User: What surface does this minibinder cover on its target, a glyoxalase-like domain-containing protein from Alphaproteobacteria?

Target: MTHKARISVVCIDCQTEDLSEATAFWSAALGKDAKIDERGKYTQFDGHRGHPKVLLQAVDHAPRVHLDIETDDREAECARLTALGAREVERLRGWIVMEAPTGHRFCLVGPQGDDWPGDAARFEGETGR

Starting binder: MLEREDINKYVEFYYEKFQDDFLDYLDDDEGGASELLEEFLDELDLDPDEEDKEELLEEFEELFREGGSPMMIKVFIREIVEFAIEEQEQ

Modelled complex:
Amino acid sequence: MTHKARISVVCIDCQTEDLSEATAFWSAALGKDAKIDERGKYTQFDGHRGHPKVLLQAVDHAPRVHLDIETDDREAECARLTALGAREVERLRGWIVMEAPTGHRFCLVGPQGDDWPGDAARFEGETGR
Amino acid sequence: MLEREDINKYVEFYYEKFQDDFLDYLDDDEGGASELLEEFLDELDLDPDEEDKEELLEEFEELFREGGSPMMIKVFIREIVEFAIEEQEQ
Repeated sequence: MTHKARISVVCIDCQTEDLSEATAFWSAALGKDAKIDERGKYTQFDGHRGHPKVLLQAVDHAPRVHLDIETDDREAECARLTALGAREVERLRGWIVMEAPTGHRFCLVGPQGDDWPGDAARFEGETGR
Repeated sequence: MLEREDINKYVEFYYEKFQDDFLDYLDDDEGGASELLEEFLDELDLDPDEEDKEELLEEFEELFREGGSPMMIKVFIREIVEFAIEEQEQ
């Protein structure tokens, strides 16, 4: 048996109280229009089919990146990534929060995009590497 | 009523419908998560059992702890719309 997974969101944590400058830079760098939410907490960029969505988040801690990973079998992918050295941080009904051995957090979520599975990687059952 | 092939439309519709409520909740009242969740469940004519409600509320509170990411709000909405579709299919 097999399952699929891919990165669906890359969130860029920006150490700032005001996303205007970060949004201007990343909009120009990515060549994409963007919207800052009404709270000023997140910037969303226009989507491009087959590519991860990019978010900016205003944070008060040092800059980081965190990810969402889409999968059609959260249990199998969680087990696979745990065998590779990740750990489960929190298990919720609809997603699993994990931490990579590199110290980066990510969420395992169900398929979200219209283009699923796209070019998602395929993994074998048991210990797929 | 709800058609599985239209699920992405429902997610976008309910996200836009409840986005302002999420923003108001984060700014004004941290104690209203249960009320907002009940409003969303009622909108979809869902009456989950107590265990399912507790699990959904746990997810809802996690969203606010993490600052209400637009993408994770949509993940949550999709879960509930799928639940509603599954209830219709039974």

Reply: It covers several strands, including those carrying target Val9, Tyr42 and Trp95's neighbour Val97, and the loops around Arg39, Arg93 and Gln112. All structures and outcomes here come from computation, not measurement. Each trial is compared with the reference, the best design so far.

User: The first trial changes binder aspartate 52 to glutamate. In helix 3, Asp52 forms a salt bridge with target Arg93. Where does the variant stand?

Reply: Far behind the reference in predicted binding. Glu52 makes no lasting contact, the binder shifts, and its Glu55 also loses Arg93. The extra methylene probably misplaces the charge.

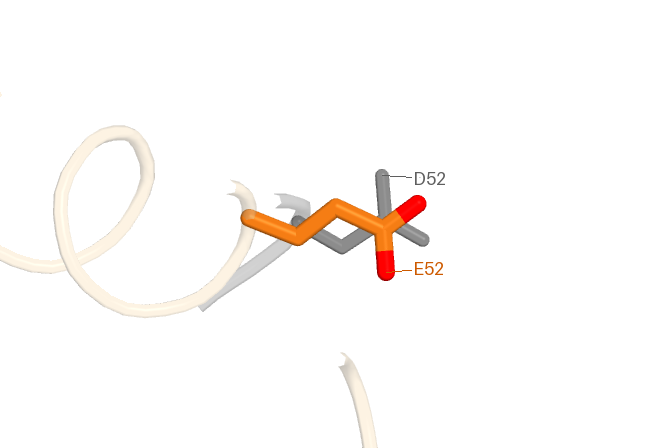
Aspartate 52 to glutamate, with no target residue close enough to draw; close-ups show old side chains gray, new ones orange and target residues blue. These views use one predicted model apiece and draw its polar contacts as dashes; the text goes by what most predictions agree on, which may be fewer bonds.

User: Is the effect of aspartate 20 to isoleucine positive, negative or null? This helix 1 residue lies near a like charge, target Glu38.

Reply: Strongly negative, as predicted. No reliable binding arrangement emerges. Relieving repulsion might seem helpful, but this site may need a small polar group.

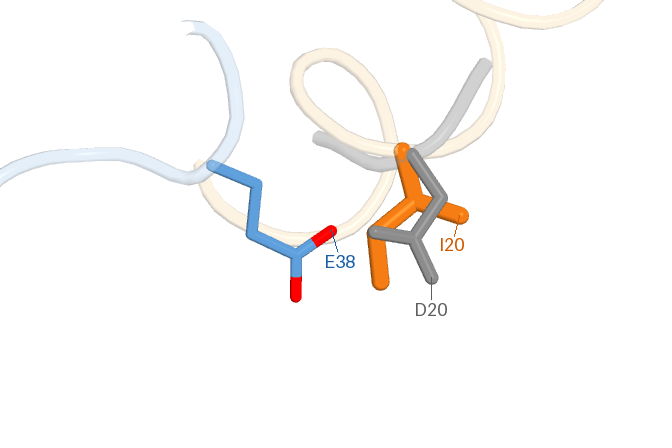
Aspartate 20 to isoleucine, overlaid on the earlier pose beside target Glu38.

User: Binder Ser69, in a loop, rests against target Tyr42 and hydrogen-bonds to it through the backbone. Is binding worse after serine 69 to aspartate?

Reply: Yes, it is predicted to be much worse. The binder cannot be placed with confidence. A charge may be costly to bury against that aromatic ring.

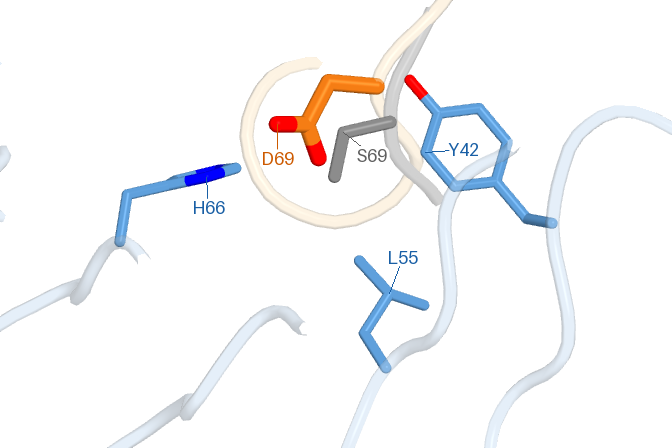
Serine 69 to aspartate, with target Tyr42, Leu55 and His66.

User: In helix 4, Glu79 lies against target Arg93 in a salt bridge. True or false: glutamate 79 to arginine strengthens binding.

Reply: False; predicted binding weakens sharply. The placement is again uncertain, probably because an attractive pair becomes two positive charges.

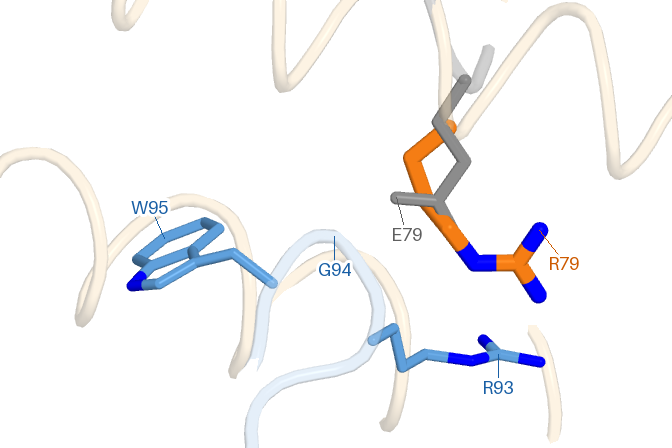
Glutamate 79 to arginine, with target Arg93, Gly94 and Trp95.

User: What is expected from glutamate 62 to tyrosine? This helix 3 residue touches target Leu92 and sits near the like-charged Glu90.

Reply: Probably improved binding, so this becomes the reference. Tyr62 meets target Leu92, Trp95 and Val97. Binder Arg65 now pairs with Glu90, while binder Glu58 leaves it. Covering a hydrophobic patch and easing repulsion may both help.

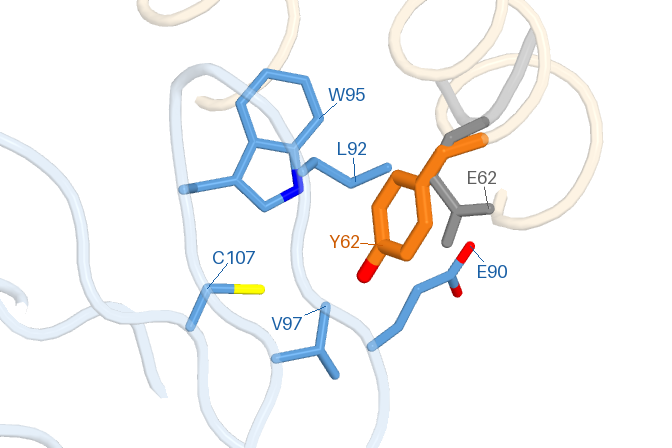
Glutamate 62 to tyrosine, with target Glu90, Leu92, Trp95, Val97 and Cys107.

User: Ile73, in helix 4, has no persistent target contact. Does isoleucine 73 to methionine make a better binder?

Reply: No, they are predicted to be on par. Met73 also stays off the target, which may explain the tolerance. The reference keeps isoleucine.

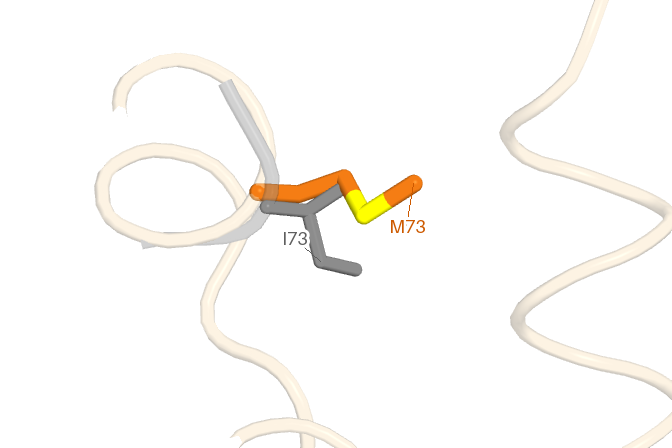
Isoleucine 73 to methionine, with no target residue close enough to draw.

User: Glu66, in helix 3, only grazes target Tyr42 and Gln57. Where does glutamate 66 to phenylalanine stand?

Reply: Behind the reference in the prediction. The ring only brushes the same residues, and binder Glu58 returns near target Glu90. The change likely exposes hydrophobic surface for little gain.

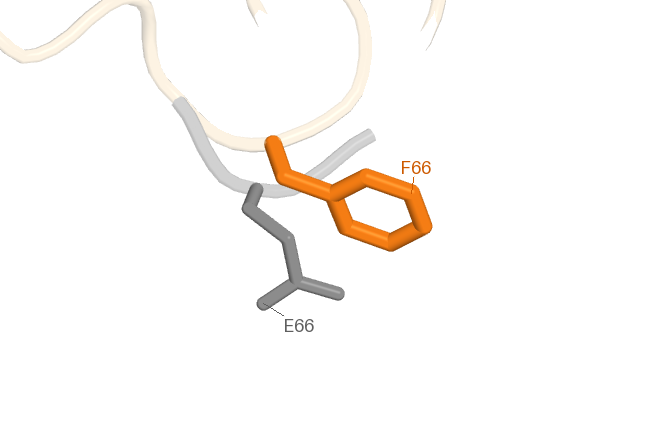
Glutamate 66 to phenylalanine, with no target residue close enough to draw.

User: Met71, in helix 4, contacts target Val9 and Lys53. What is the effect of methionine 71 to phenylalanine?

Reply: Positive for predicted affinity, and it joins Tyr62 in the reference. Phe71 gives up Lys53 but reaches target Ser8, Val9, Asp68, Val109 and Gln112. A broad, rigid ring seems to fill this space better than a flexible chain.

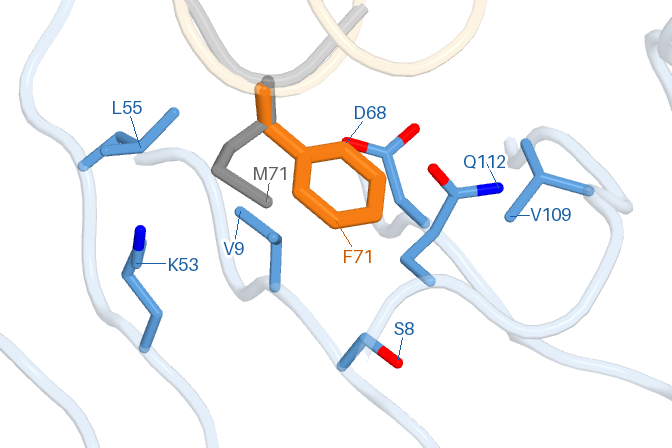
Methionine 71 to phenylalanine, with target Ser8, Val9, Lys53, Leu55, Asp68, Val109 and Gln112.

User: Phe60, in helix 3, makes no lasting target contact. Is the binder worse after phenylalanine 60 to leucine?

Reply: No, it is predicted to bind better, and Leu60 is carried forward. It also stays clear of the target, so contacts do not explain the gain. The binder's own helices might fit together better.

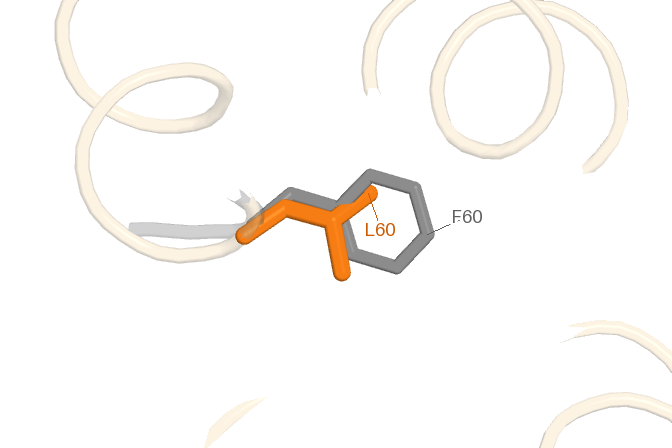
Phenylalanine 60 to leucine, with no target residue close enough to draw.

User: In this reference, binder Asp20 forms a salt bridge with target Arg39 while still near Glu38. True or false: aspartate 20 to glutamate strengthens binding.

Reply: False; modelled binding gets weaker. Glu20 loses its contacts, and salt bridges from binder Asp24 and Asp27 to target Arg39 and Lys41 disappear. Together with the isoleucine trial, this suggests that both charge and short reach matter here.

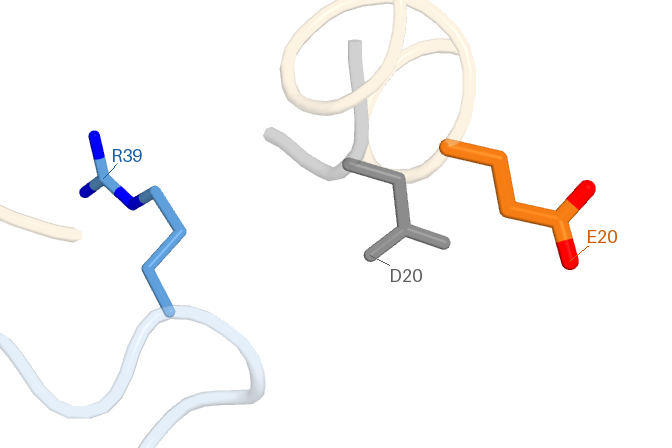
Aspartate 20 to glutamate, with target Arg39.

User: Met72, in helix 4, nestles against target Asp68, Trp95 and Val109. What is expected from methionine 72 to isoleucine?

Reply: Probably greatly diminished binding. Ile72 keeps Asp68 and Trp95 but trades Val109 for Cys107, and the binder's Asp24 and Asp27 salt bridges vanish. A shorter, branched side chain may seat the whole binder differently.

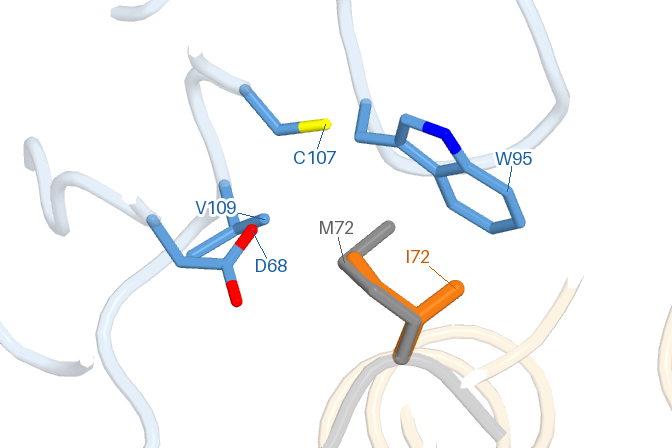
Methionine 72 to isoleucine, with target Asp68, Trp95, Cys107 and Val109.

User: Pro70 starts helix 4, against target Tyr42 and Gln44. Does proline 70 to threonine make a better binder?

Reply: No, a poorer one by prediction. Thr70 adds a hydrogen bond to Gln44 but loses Tyr42, as does the backbone of binder Gly67. Proline's rigid ring probably holds the adjoining loop in shape.

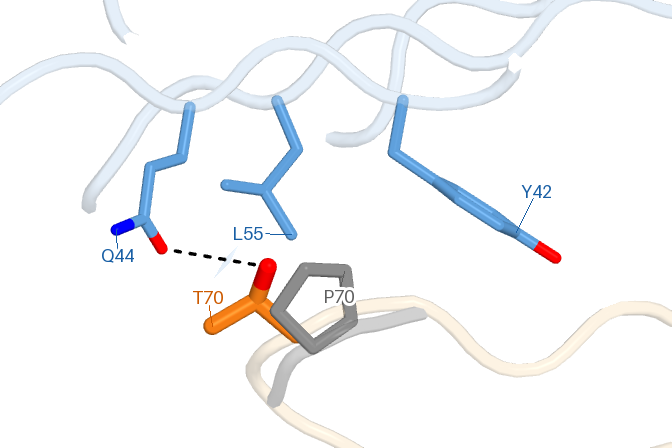
Proline 70 to threonine, with target Tyr42, Gln44 and Leu55.

User: Glu59, in helix 3, touches target Leu92, Arg93 and Trp95 and hydrogen-bonds to the backbone of Arg93 and Gly94. Where does glutamate 59 to lysine stand?

Reply: Far behind the reference in computed binding. Lys59 keeps a backbone bond to Arg93 but loses Gly94, and it no longer packs against Arg93, nor do binder Leu56 and Glu79. A carboxylate can accept bonds from backbone NH groups, whereas lysine cannot and likely repels the arginine.

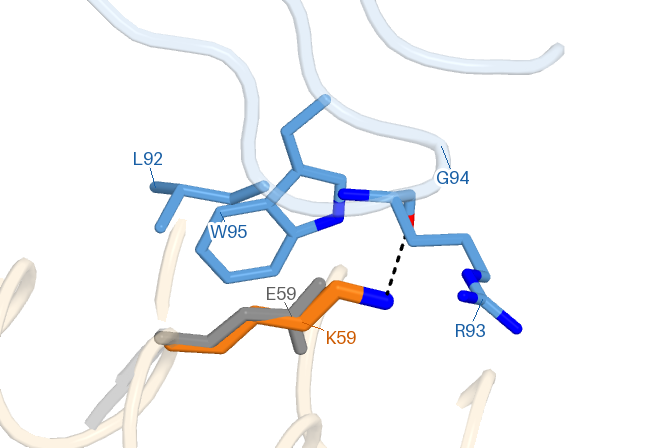
Glutamate 59 to lysine, with target Leu92, Arg93, Gly94 and Trp95.

User: Binder Glu66 now makes a backbone hydrogen bond to target Gln57. What is the effect of glutamate 66 to leucine?

Reply: Negative, in the prediction. The bond goes, Leu66 merely skims Tyr42 and Gln57, and binder Glu58 again approaches target Glu90. As with phenylalanine, a hydrophobic side chain seems to find little to cover.

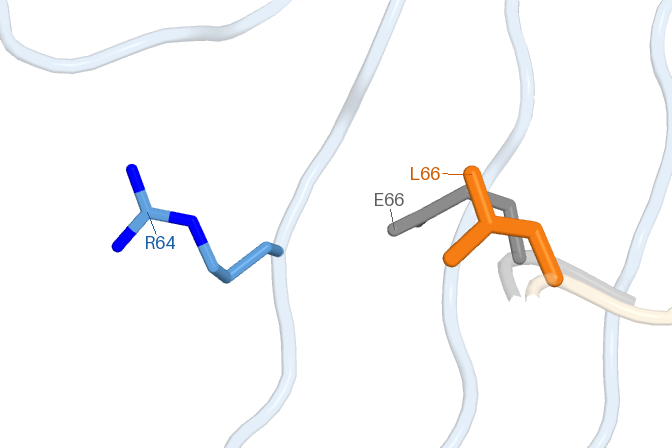
Glutamate 66 to leucine, with target Arg64.

User: Binder Tyr62 spans target Leu92, Trp95 and Val97. Is binding worse after tyrosine 62 to valine?

Reply: Yes, it is predicted to be worse. Val62 reaches only Leu92, and binder Glu58 returns near target Glu90. Valine is uncharged too, so the ring's reach probably matters beyond removing the original glutamate.

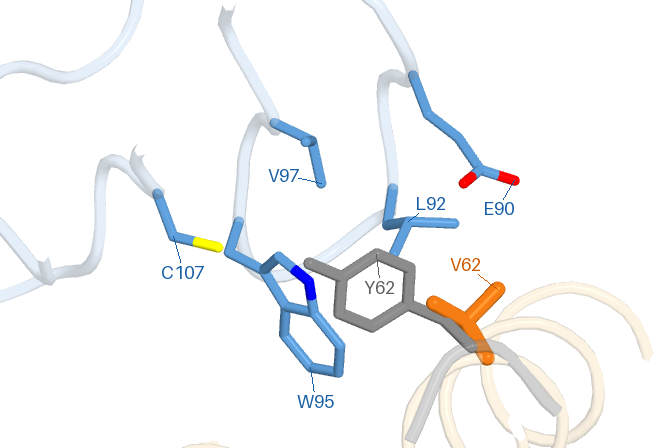
Tyrosine 62 to valine, with target Glu90, Leu92, Trp95, Val97 and Cys107.

User: Leu63, in helix 3, leans on target Trp95. True or false: leucine 63 to tyrosine strengthens binding.

Reply: False; predicted binding gets weaker. Tyr63 holds no stable contact, and binder Gly67 and Gly68 lose their backbone bonds to target Tyr42. The ring may be too bulky here, disturbing the nearby loop.

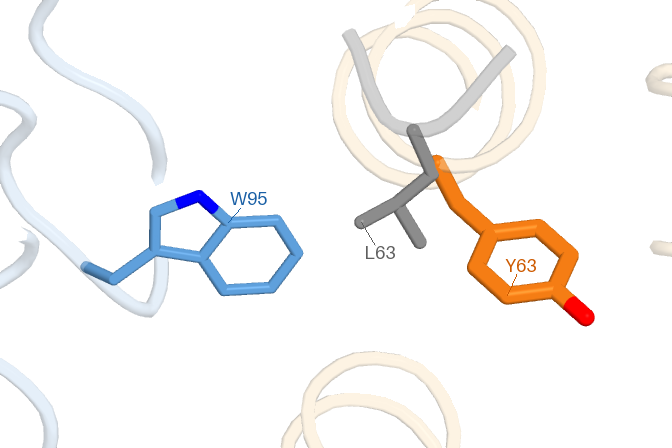
Leucine 63 to tyrosine, with target Trp95.

User: Which design is best overall?

Reply: The one combining glutamate 62 to tyrosine, methionine 71 to phenylalanine and phenylalanine 60 to leucine. It is predicted to bind far better than the start, with a confidently modelled interface.

Final binder: MLEREDINKYVEFYYEKFQDDFLDYLDDDEGGASELLEEFLDELDLDPDEEDKEELLEELEYLFREGGSPFMIKVFIREIVEFAIEEQEQ

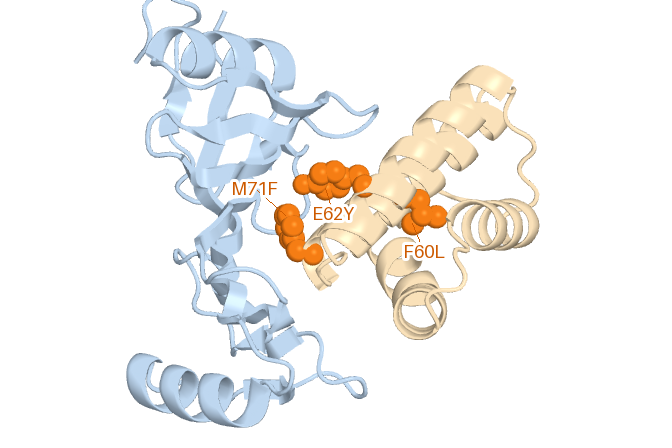
The final complex, with the target pale blue, the binder pale orange and changed side chains as orange spheres.

User: What does this target want from a binder?

Reply: The predictions favor a shape-matched hydrophobic centre around target Trp95 and Val109: aromatic rings at binder positions 62 and 71, methionine at 72 and leucine at 63. Away from the contact surface, they prefer leucine to phenylalanine at 60.

Around that centre, they favor acids. Binder Asp52, Glu55, Glu59 and Glu79 surround target Arg93, while Asp20, Asp24 and Asp27 meet target Arg39 and Lys41. Binder Ser69, Pro70 and the preceding glycines hold target Tyr42.

They disfavor positive charges facing Arg93, lengthening the aspartates at 20 and 52, aspartate at 69, threonine at 70, and hydrophobic replacements at 20 or 66. In the centre, fit appears decisive, so avoid a small side chain at 62, a bulky ring at 63 or branching at 72.